An arginine on one helix of the target, an XRE family transcriptional regulator from Halomonas, places a positive charge beside a stretch of hydrophobic side chains. A 92-residue minibinder meets this site with its strands, loops and first helix. All structures and effects on binding here are computed, and none has been tested by experiment.

Target: MSTARSYANAEMTDPPRSCPDELDVRELEKRTRLMRIIIRLIAVSELGSREIARRAGLPVQKVSDLLAGRLEHLNVDELYVLRRTLETEAPLH

Starting binder: MVEVRRFPFNKNFDLYIVADPDERFLGPFALFIKKNASVKEMAKLATKAAIDQYLEDNGMTFDELSPEIQEGFKKAEKRIYEAFRELLEAEQ

Modelled complex:
């Protein structure tokens, strides 16, 4: 339980009901940044999506969702699993 | 291909998430675009946002980008344009 942080900005006003409740701006930025970090690790690893999924113990669709930016298809735990998997591997370049 | 997802934000802006699952340098990023922007304007804004996010993620300035990556962003703008065009046409 935490107070939702409000952004005071002159260019944007939070819409009354146009954003999904599960996506707010701060959480969106946090999750997209984490996803970009994982994608960079994937690129350095030179591993394919199927091998990454196999090593992470996740369906390959989750790696596809990550690469496509489909935030609502991945929870934070799955993102940390992917990050940990790639950070603990000693990939060949 | 570039994927674009739209989320309504307020009366003046929509929030967009843009990524290309086939081009890792074009990872997921978010930007706000005015509701009345043309597709050409959307593509330019999204390409600039993609470049800015890439530079920030890598601690680089634009001049430090290789010509290959700079060309990659030029090519990406066309694909981004088509993704926005397709999104807006599907909503008609």
């Amino acid at each position: 339980m935490s107070t939702a942080r409000s952004y005071a900005n002159a260019e944007m006003t939070d819409p009354p009901r146009s954003c999904p409740d599960e996506l707010d701006v701060r959480e969106l930025e946090k999750r997209t940044r984490l996803m970009r970090i994982i994608i960079r690790l994937i690129a350095v690893s030179e591993l394919g999506s199927r091998e990454i999924a196999r090593r992470a113990g996740l369906p390959v669709q989750k790696v596809s969702d990550l690469l496509a930016g489909r935030l609502e298809h991945l929870n934070v735990d799955e993102l940390y699993v992917l990050r940990r998997t790639l950070e603990t591997e000693a990939p060949l370049h | 291909m570039v994927e674009v997802r739209r989320f309504p934000f307020n009366k003046n802006f929509d929030l967009y998430i843009v990524a290309d699952p086939d081009e890792r340098f074009l990872g997921p990023f978010a930007l706000f675009i005015k509701k009345n922007a043309s597709v050409k304007e959307m593509a330019k804004l999204a390409t600039k946002a993609a470049i800015d996010q890439y530079l920030e993620d890598n601690g680089m300035t634009f001049d430090e980008l290789s010509p290959e990556i700079q060309e990659g962003f030029k090519k990406a703008e066309k694909r981004i344009y088509e993704a926005f065009r397709e999104l807006l046409e599907a909503e008609q």

Each mutant is compared with the parent sequence, meaning the best design up to that point. Substitutions are always in the binder.

Is F32W predicted to be an upgrade or a downgrade for binding?

Result: Neither; a sideways move. Phe32, on the binder's third strand, rests against target Val25. The larger tryptophan keeps that contact and reaches Ala8 and Asn9 as the pose shifts, but the added surface brings no evident benefit. Phe32 stays.

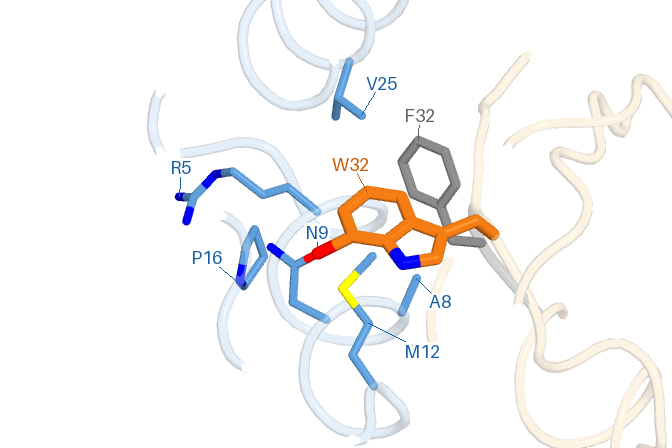
F32W near target Ala8, Asn9 and Val25, with the old side chain in gray, the new one in orange and target residues in blue. In every panel, a dashed line is a polar contact in that particular model; the discussion ignores those that don't recur across predictions.

What is the likely effect of F9Q with L15E?

Result: Likely a loss in binding. On the binder's first two strands, Phe9 lies against target Cys19 and Val25, and Leu15 against Leu28. The mutant cannot be placed reliably. Polar groups probably suit this greasy patch poorly, though the two effects cannot be separated. Both substitutions are dropped.

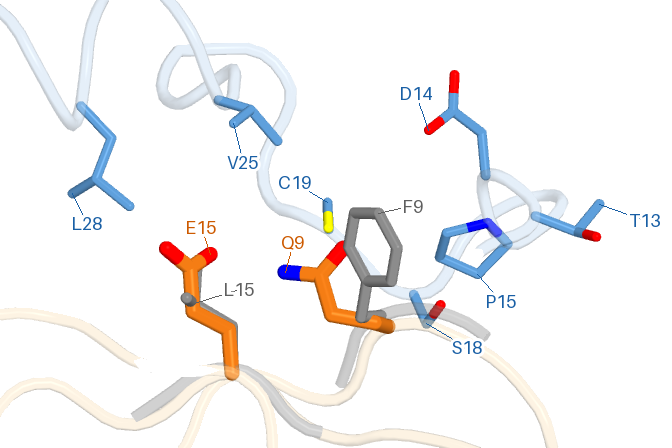
F9Q and L15E, overlaid on the earlier pose near target Cys19, Val25 and Leu28.

What does D57G do to binding in the model?

Result: It impairs binding. Asp57, on the binder's first helix, forms a salt bridge with target Arg36, and with glycine there the pose becomes uncertain. Losing the charge pair is a plausible cause, although glycine can also loosen a helix. Asp57 is retained.

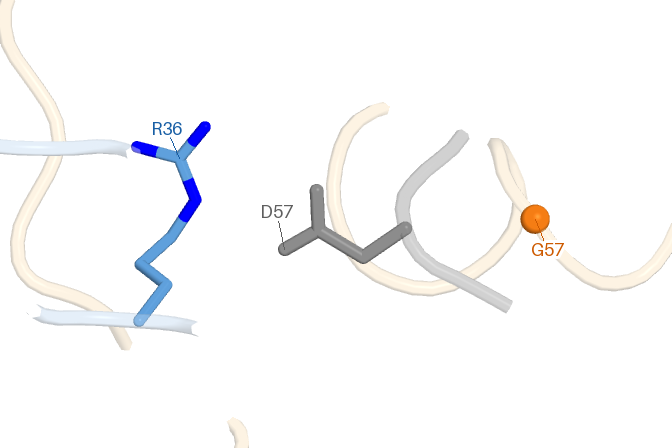
D57G, overlaid on the earlier pose beside target Arg36.

If the binder carried E3Q and N10R, would its predicted binding get stronger?

Result: No, it would weaken instead. On the first strand, Glu3 makes a salt bridge with target Arg70, while Asn10 only grazes Met12. No dependable pose emerges for the mutant. Glutamine lacks the charge that pairs with Arg70, which may explain the loss, but the new arginine could contribute. Neither is kept.

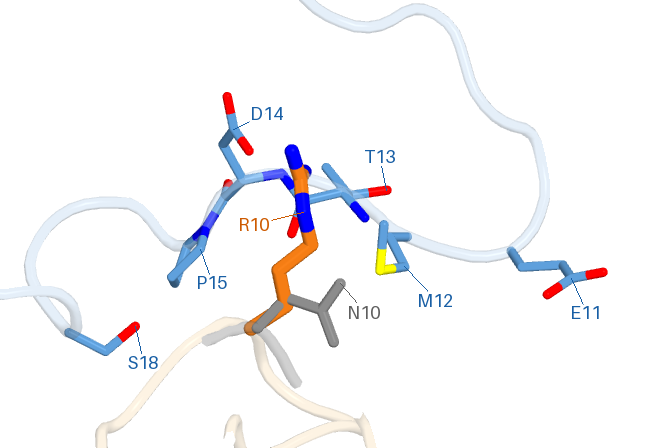
N10R, overlaid on the earlier pose near target Glu11, Met12 and Asp14.

Is modeled binding enhanced by F29Y?

Result: No, essentially unaltered. Phe29, on the third strand, has only a glancing contact with target Arg36. Tyrosine adds a hydroxyl, but the mutant's placement is too uncertain to say what that group meets. The parent sequence stands.

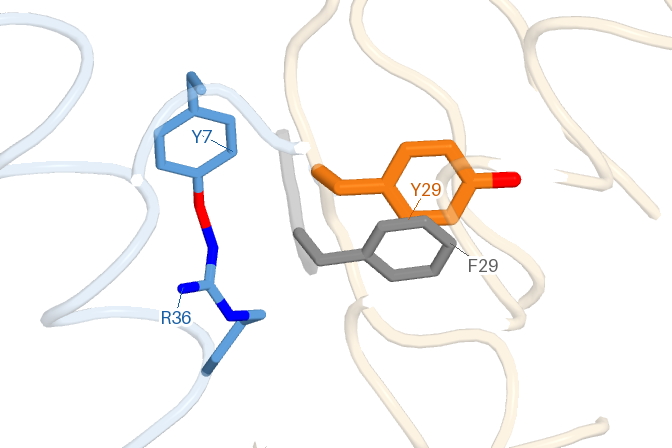
F29Y with target Tyr7 and Arg36.

Does N10D come out as a predicted upgrade or downgrade?

Result: Neither. Aspartate brushes target Met12 just as the similarly sized asparagine does. This marginal position seems to tolerate a negative charge without profiting from it, and Asn10 remains.

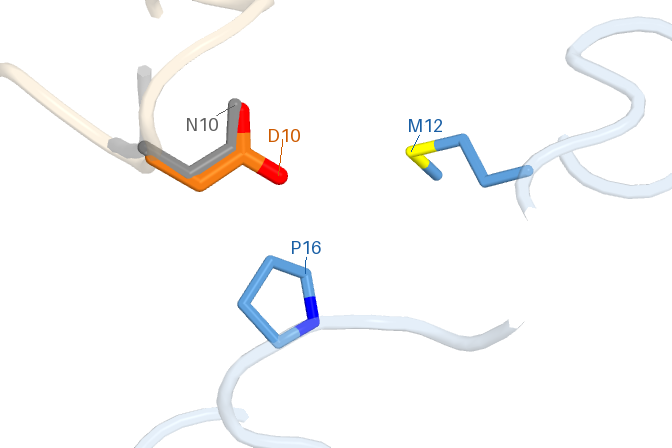
N10D near target Met12 and Pro16.

What is the likely effect of N10M together with I17N?

Result: Binding likely declines. Asn10 scarcely reaches the target, whereas Ile17, on the second strand, nestles against target Leu28 and Leu71. The model finds no convincing arrangement for the mutant. A polar amide between leucines is the more obvious suspect, but it is not tested alone. The pair is discarded.

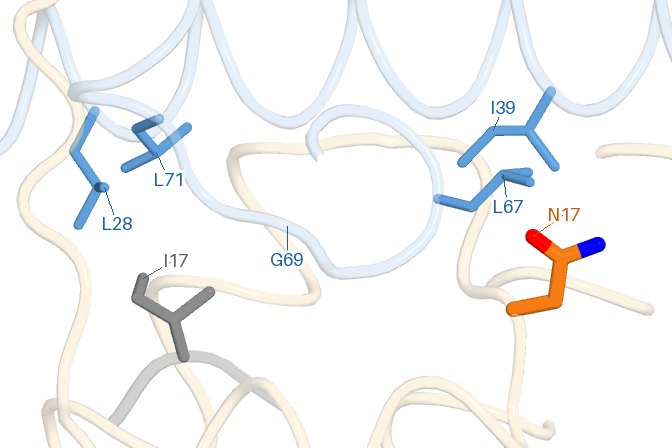
I17N, overlaid on the earlier pose near target Leu28 and Leu71.

What is A30L expected to do to binding?

Result: It enhances binding. Ala30, on the third strand, hardly reaches target Leu28. Leucine extends across Leu28, Glu29 and Thr32, apparently filling space along the target helix that a methyl group leaves open. Binder Leu15 loses its own contact with Leu28, yet the balance is favorable. A30L enters the parent sequence.

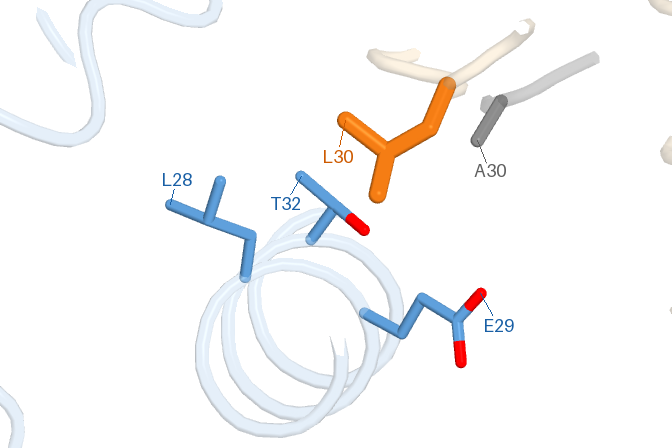
A30L with target Leu28, Glu29 and Thr32.

With P21V and N58R, would the binder be expected to bind more strongly?

Result: No, it would weaken. At loop position 21, valine meets target Leu67 and Ala68 just as proline does. On the first helix, however, Asn58 hydrogen-bonds to target Arg40, and arginine replaces that bond with two positive charges close together. Repulsion is a reasonable explanation, though losing proline's rigidity may also matter. Neither substitution goes forward.

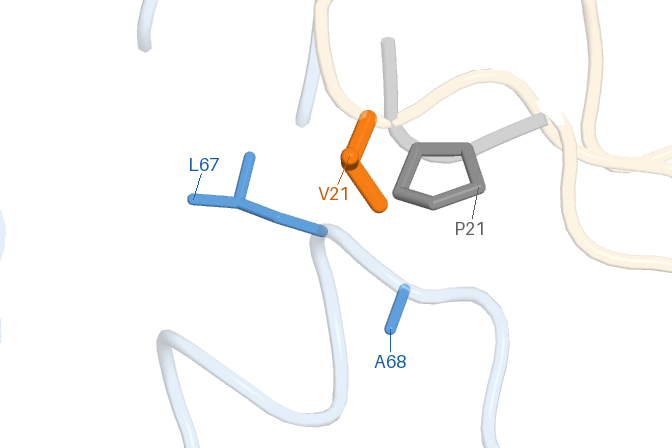
P21V beside target Leu67 and Ala68.

Is predicted binding enhanced by F7I with D57Y?

Result: No, it is greatly diminished. Phe7, on the first strand, leans on target Leu23, and Asp57 pairs with Arg36. The mutant has no trustworthy pose. Tyrosine, like glycine earlier, removes the negative charge, so both results fit a need for the salt bridge. The share due to Ile7 is unknown, and the parent sequence is unchanged.

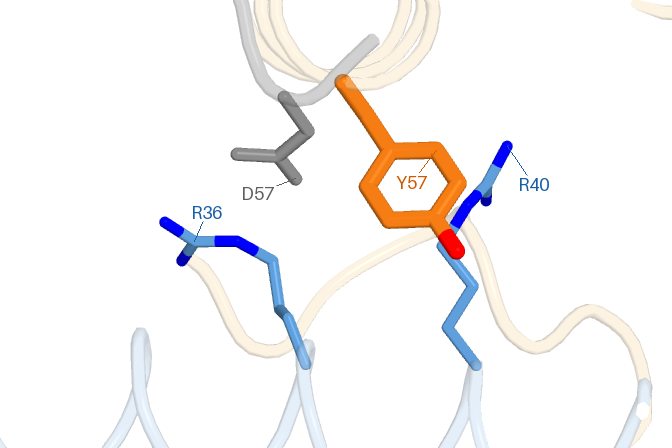
D57Y, overlaid on the earlier pose near target Arg36 and Arg40.

In the model, is E3I with F9L an upgrade or a downgrade?

Result: A large downgrade. In the current parent sequence, Glu3 pairs with target Arg70, and Phe9 covers Arg17, Leu23 and Val25. The mutant's position on the target is unresolved. Isoleucine cannot form a salt bridge and leucine offers less surface than an aromatic ring, so either could be costly. Glu3 and Phe9 stay.

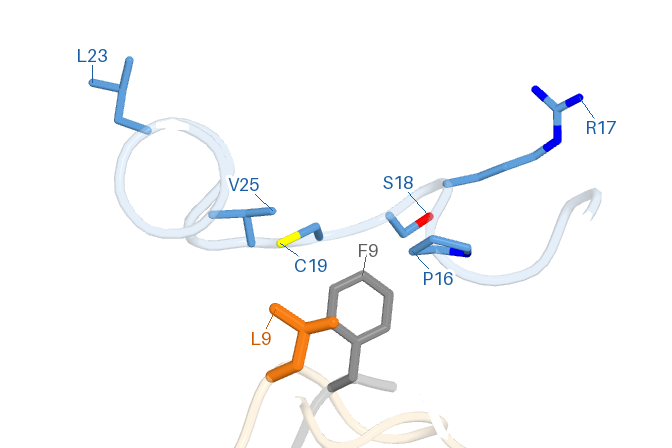
F9L near target Arg17, Leu23 and Val25.

What is the likely effect of F7M with K11P?

Result: Likely a gain in binding. Phe7 contacts target Leu23, while methionine reaches both Leu23 and Leu28 in a shifted pose. Its flexible, unbranched chain may fit better between the leucines. Loop position 11 makes no lasting target contact as lysine or proline, but proline could help by stiffening the loop. The credit cannot be divided, and both are carried forward.

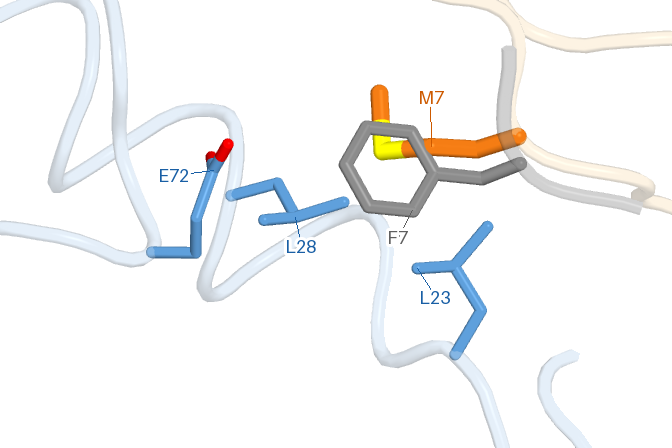
F7M with target Leu23 and Leu28.

What does L45R do to computed binding?

Result: It impairs binding. Leu45, on the first helix, just skims target Ala4. Arginine finds no consistent partner, and the pose moves. So faint a contact does not readily explain the loss. Leu45 is kept.

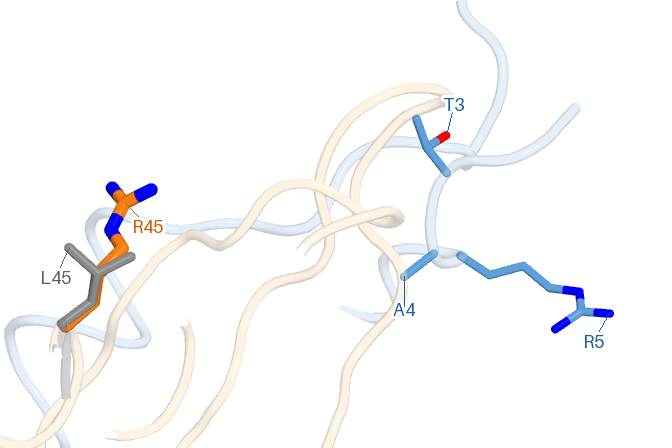
L45R near target Thr3, Ala4 and Arg5.

If the binder carried Q53D, would its modeled binding get stronger?

Result: No, it would weaken sharply. Gln53, a helical turn from Asp57, lies against target Arg36. Aspartate does form a salt bridge with that arginine, but the pose shifts and binder Arg5 loses a hydrogen bond to the backbone of target Ala68. The shorter side chain may gain its charge pair at the expense of the wider fit. Gln53 remains.

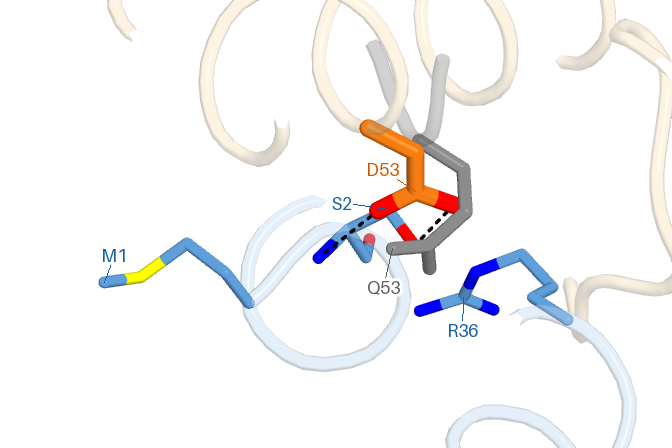
Q53D beside target Arg36.

Is predicted binding enhanced by R24L?

Result: Yes, enhanced. Arg24, in a binder loop, sits against target Ile39 and Leu67, while leucine settles against Ile39 and Ala43. These nonpolar neighbors probably prefer a compact hydrocarbon to a charged side chain. Binder Gln53 also gains a hydrogen bond to target Arg36. R24L joins the parent sequence.

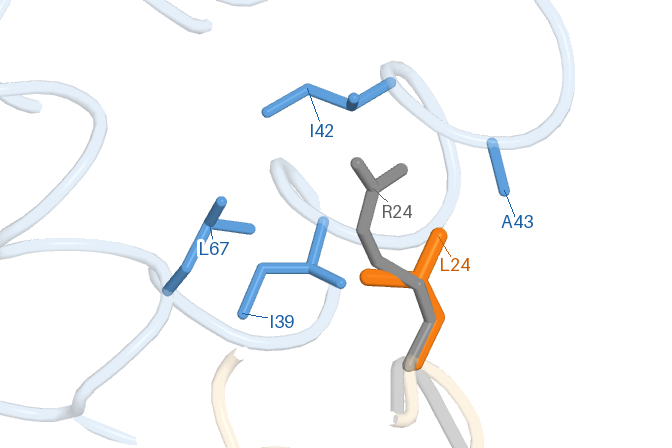
R24L among target Ile39, Ala43 and Leu67.

Is I17V with L31V expected to be an upgrade or a downgrade?

Result: An upgrade. Valine at 17 preserves isoleucine's contact with target Leu71 and, unlike the earlier asparagine, stays hydrophobic. Position 31, on the third strand, has no regular target contact before or after. Elsewhere, binder Met7 regains contact with target Leu23, and binder Pro28 trades side-chain packing against target Arg36 for Thr32. The smaller residues may let the sheet settle differently, but the contacts give no clear cause. Both are adopted.

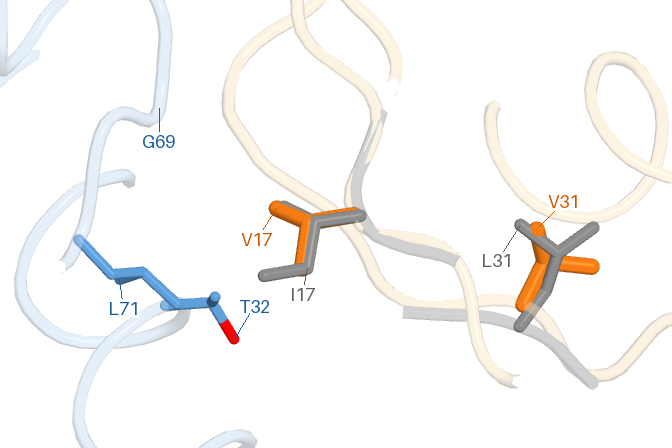
I17V and L31V with target Thr32, Gly69 and Leu71.

What is the likely effect of R5N with G72A?

Result: Likely no real change in binding. Binder Arg5, on the first strand, lies along target Arg70 despite their like charges. Asparagine removes that repulsion but only brushes Gly69 and Arg70, so the two effects may cancel. Position 72, on the second helix, has no persistent target contact either way. The parent sequence is retained.

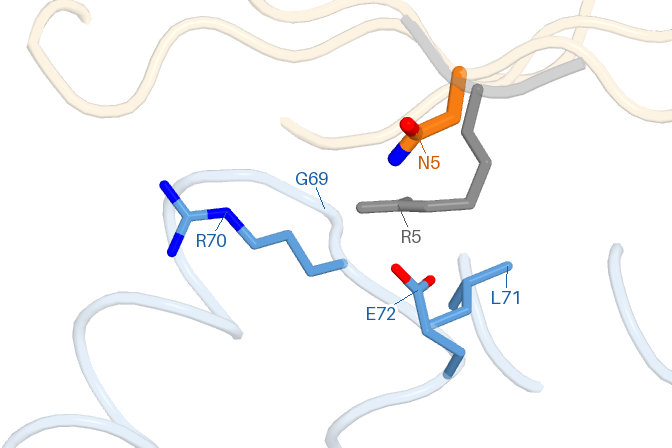
R5N near target Gly69 and Arg70.

The best design overall carries F7M, K11P, I17V, R24L, A30L and L31V. It is predicted to bind far better than the starting binder, and its interface is modeled with confidence.

Final binder: MVEVRRMPFNPNFDLYVVADPDELFLGPFLVFIKKNASVKEMAKLATKAAIDQYLEDNGMTFDELSPEIQEGFKKAEKRIYEAFRELLEAEQ

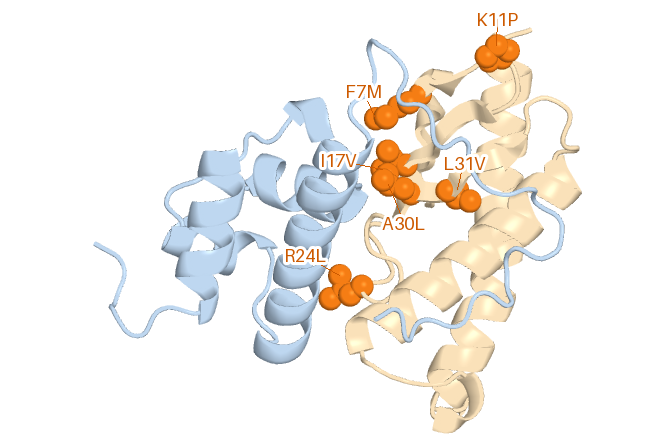
The final complex, with the target in pale blue, the binder in pale orange and side chains that differ from the start as orange spheres.

For this target, the predictions favor a broad hydrophobic surface. The clearest gains come from leucine at binder position 30, against target Leu28, Glu29 and Thr32, and leucine at 24, against Ile39 and Ala43. Binder Met7, Phe9, Leu15 and Phe32 cover the patch around target Leu23 and Val25, while Val17, Ala19 and Pro21 meet target Leu67, Ala68 and Leu71. Binder Pro28 sits against target Thr32, Met35, Ile39 and Gly69, with a backbone hydrogen bond to Arg36.

The predictions also favor acidic partners for two target arginines: binder Asp57 for Arg36 and, on evidence from paired substitutions only, binder Glu3 for Arg70. Position 53 does better with glutamine than with aspartate, even though aspartate offers another salt bridge.

They argue against removing those acids and against arginine at binder position 45. More tentatively, because these were changed in pairs, they discourage polar side chains at 9, 15 and 17 and a positive charge at 58, next to target Arg40. Extra bulk appears useful where there is room to fill, as at position 30, while enlarging Phe32 to tryptophan brings no predicted gain.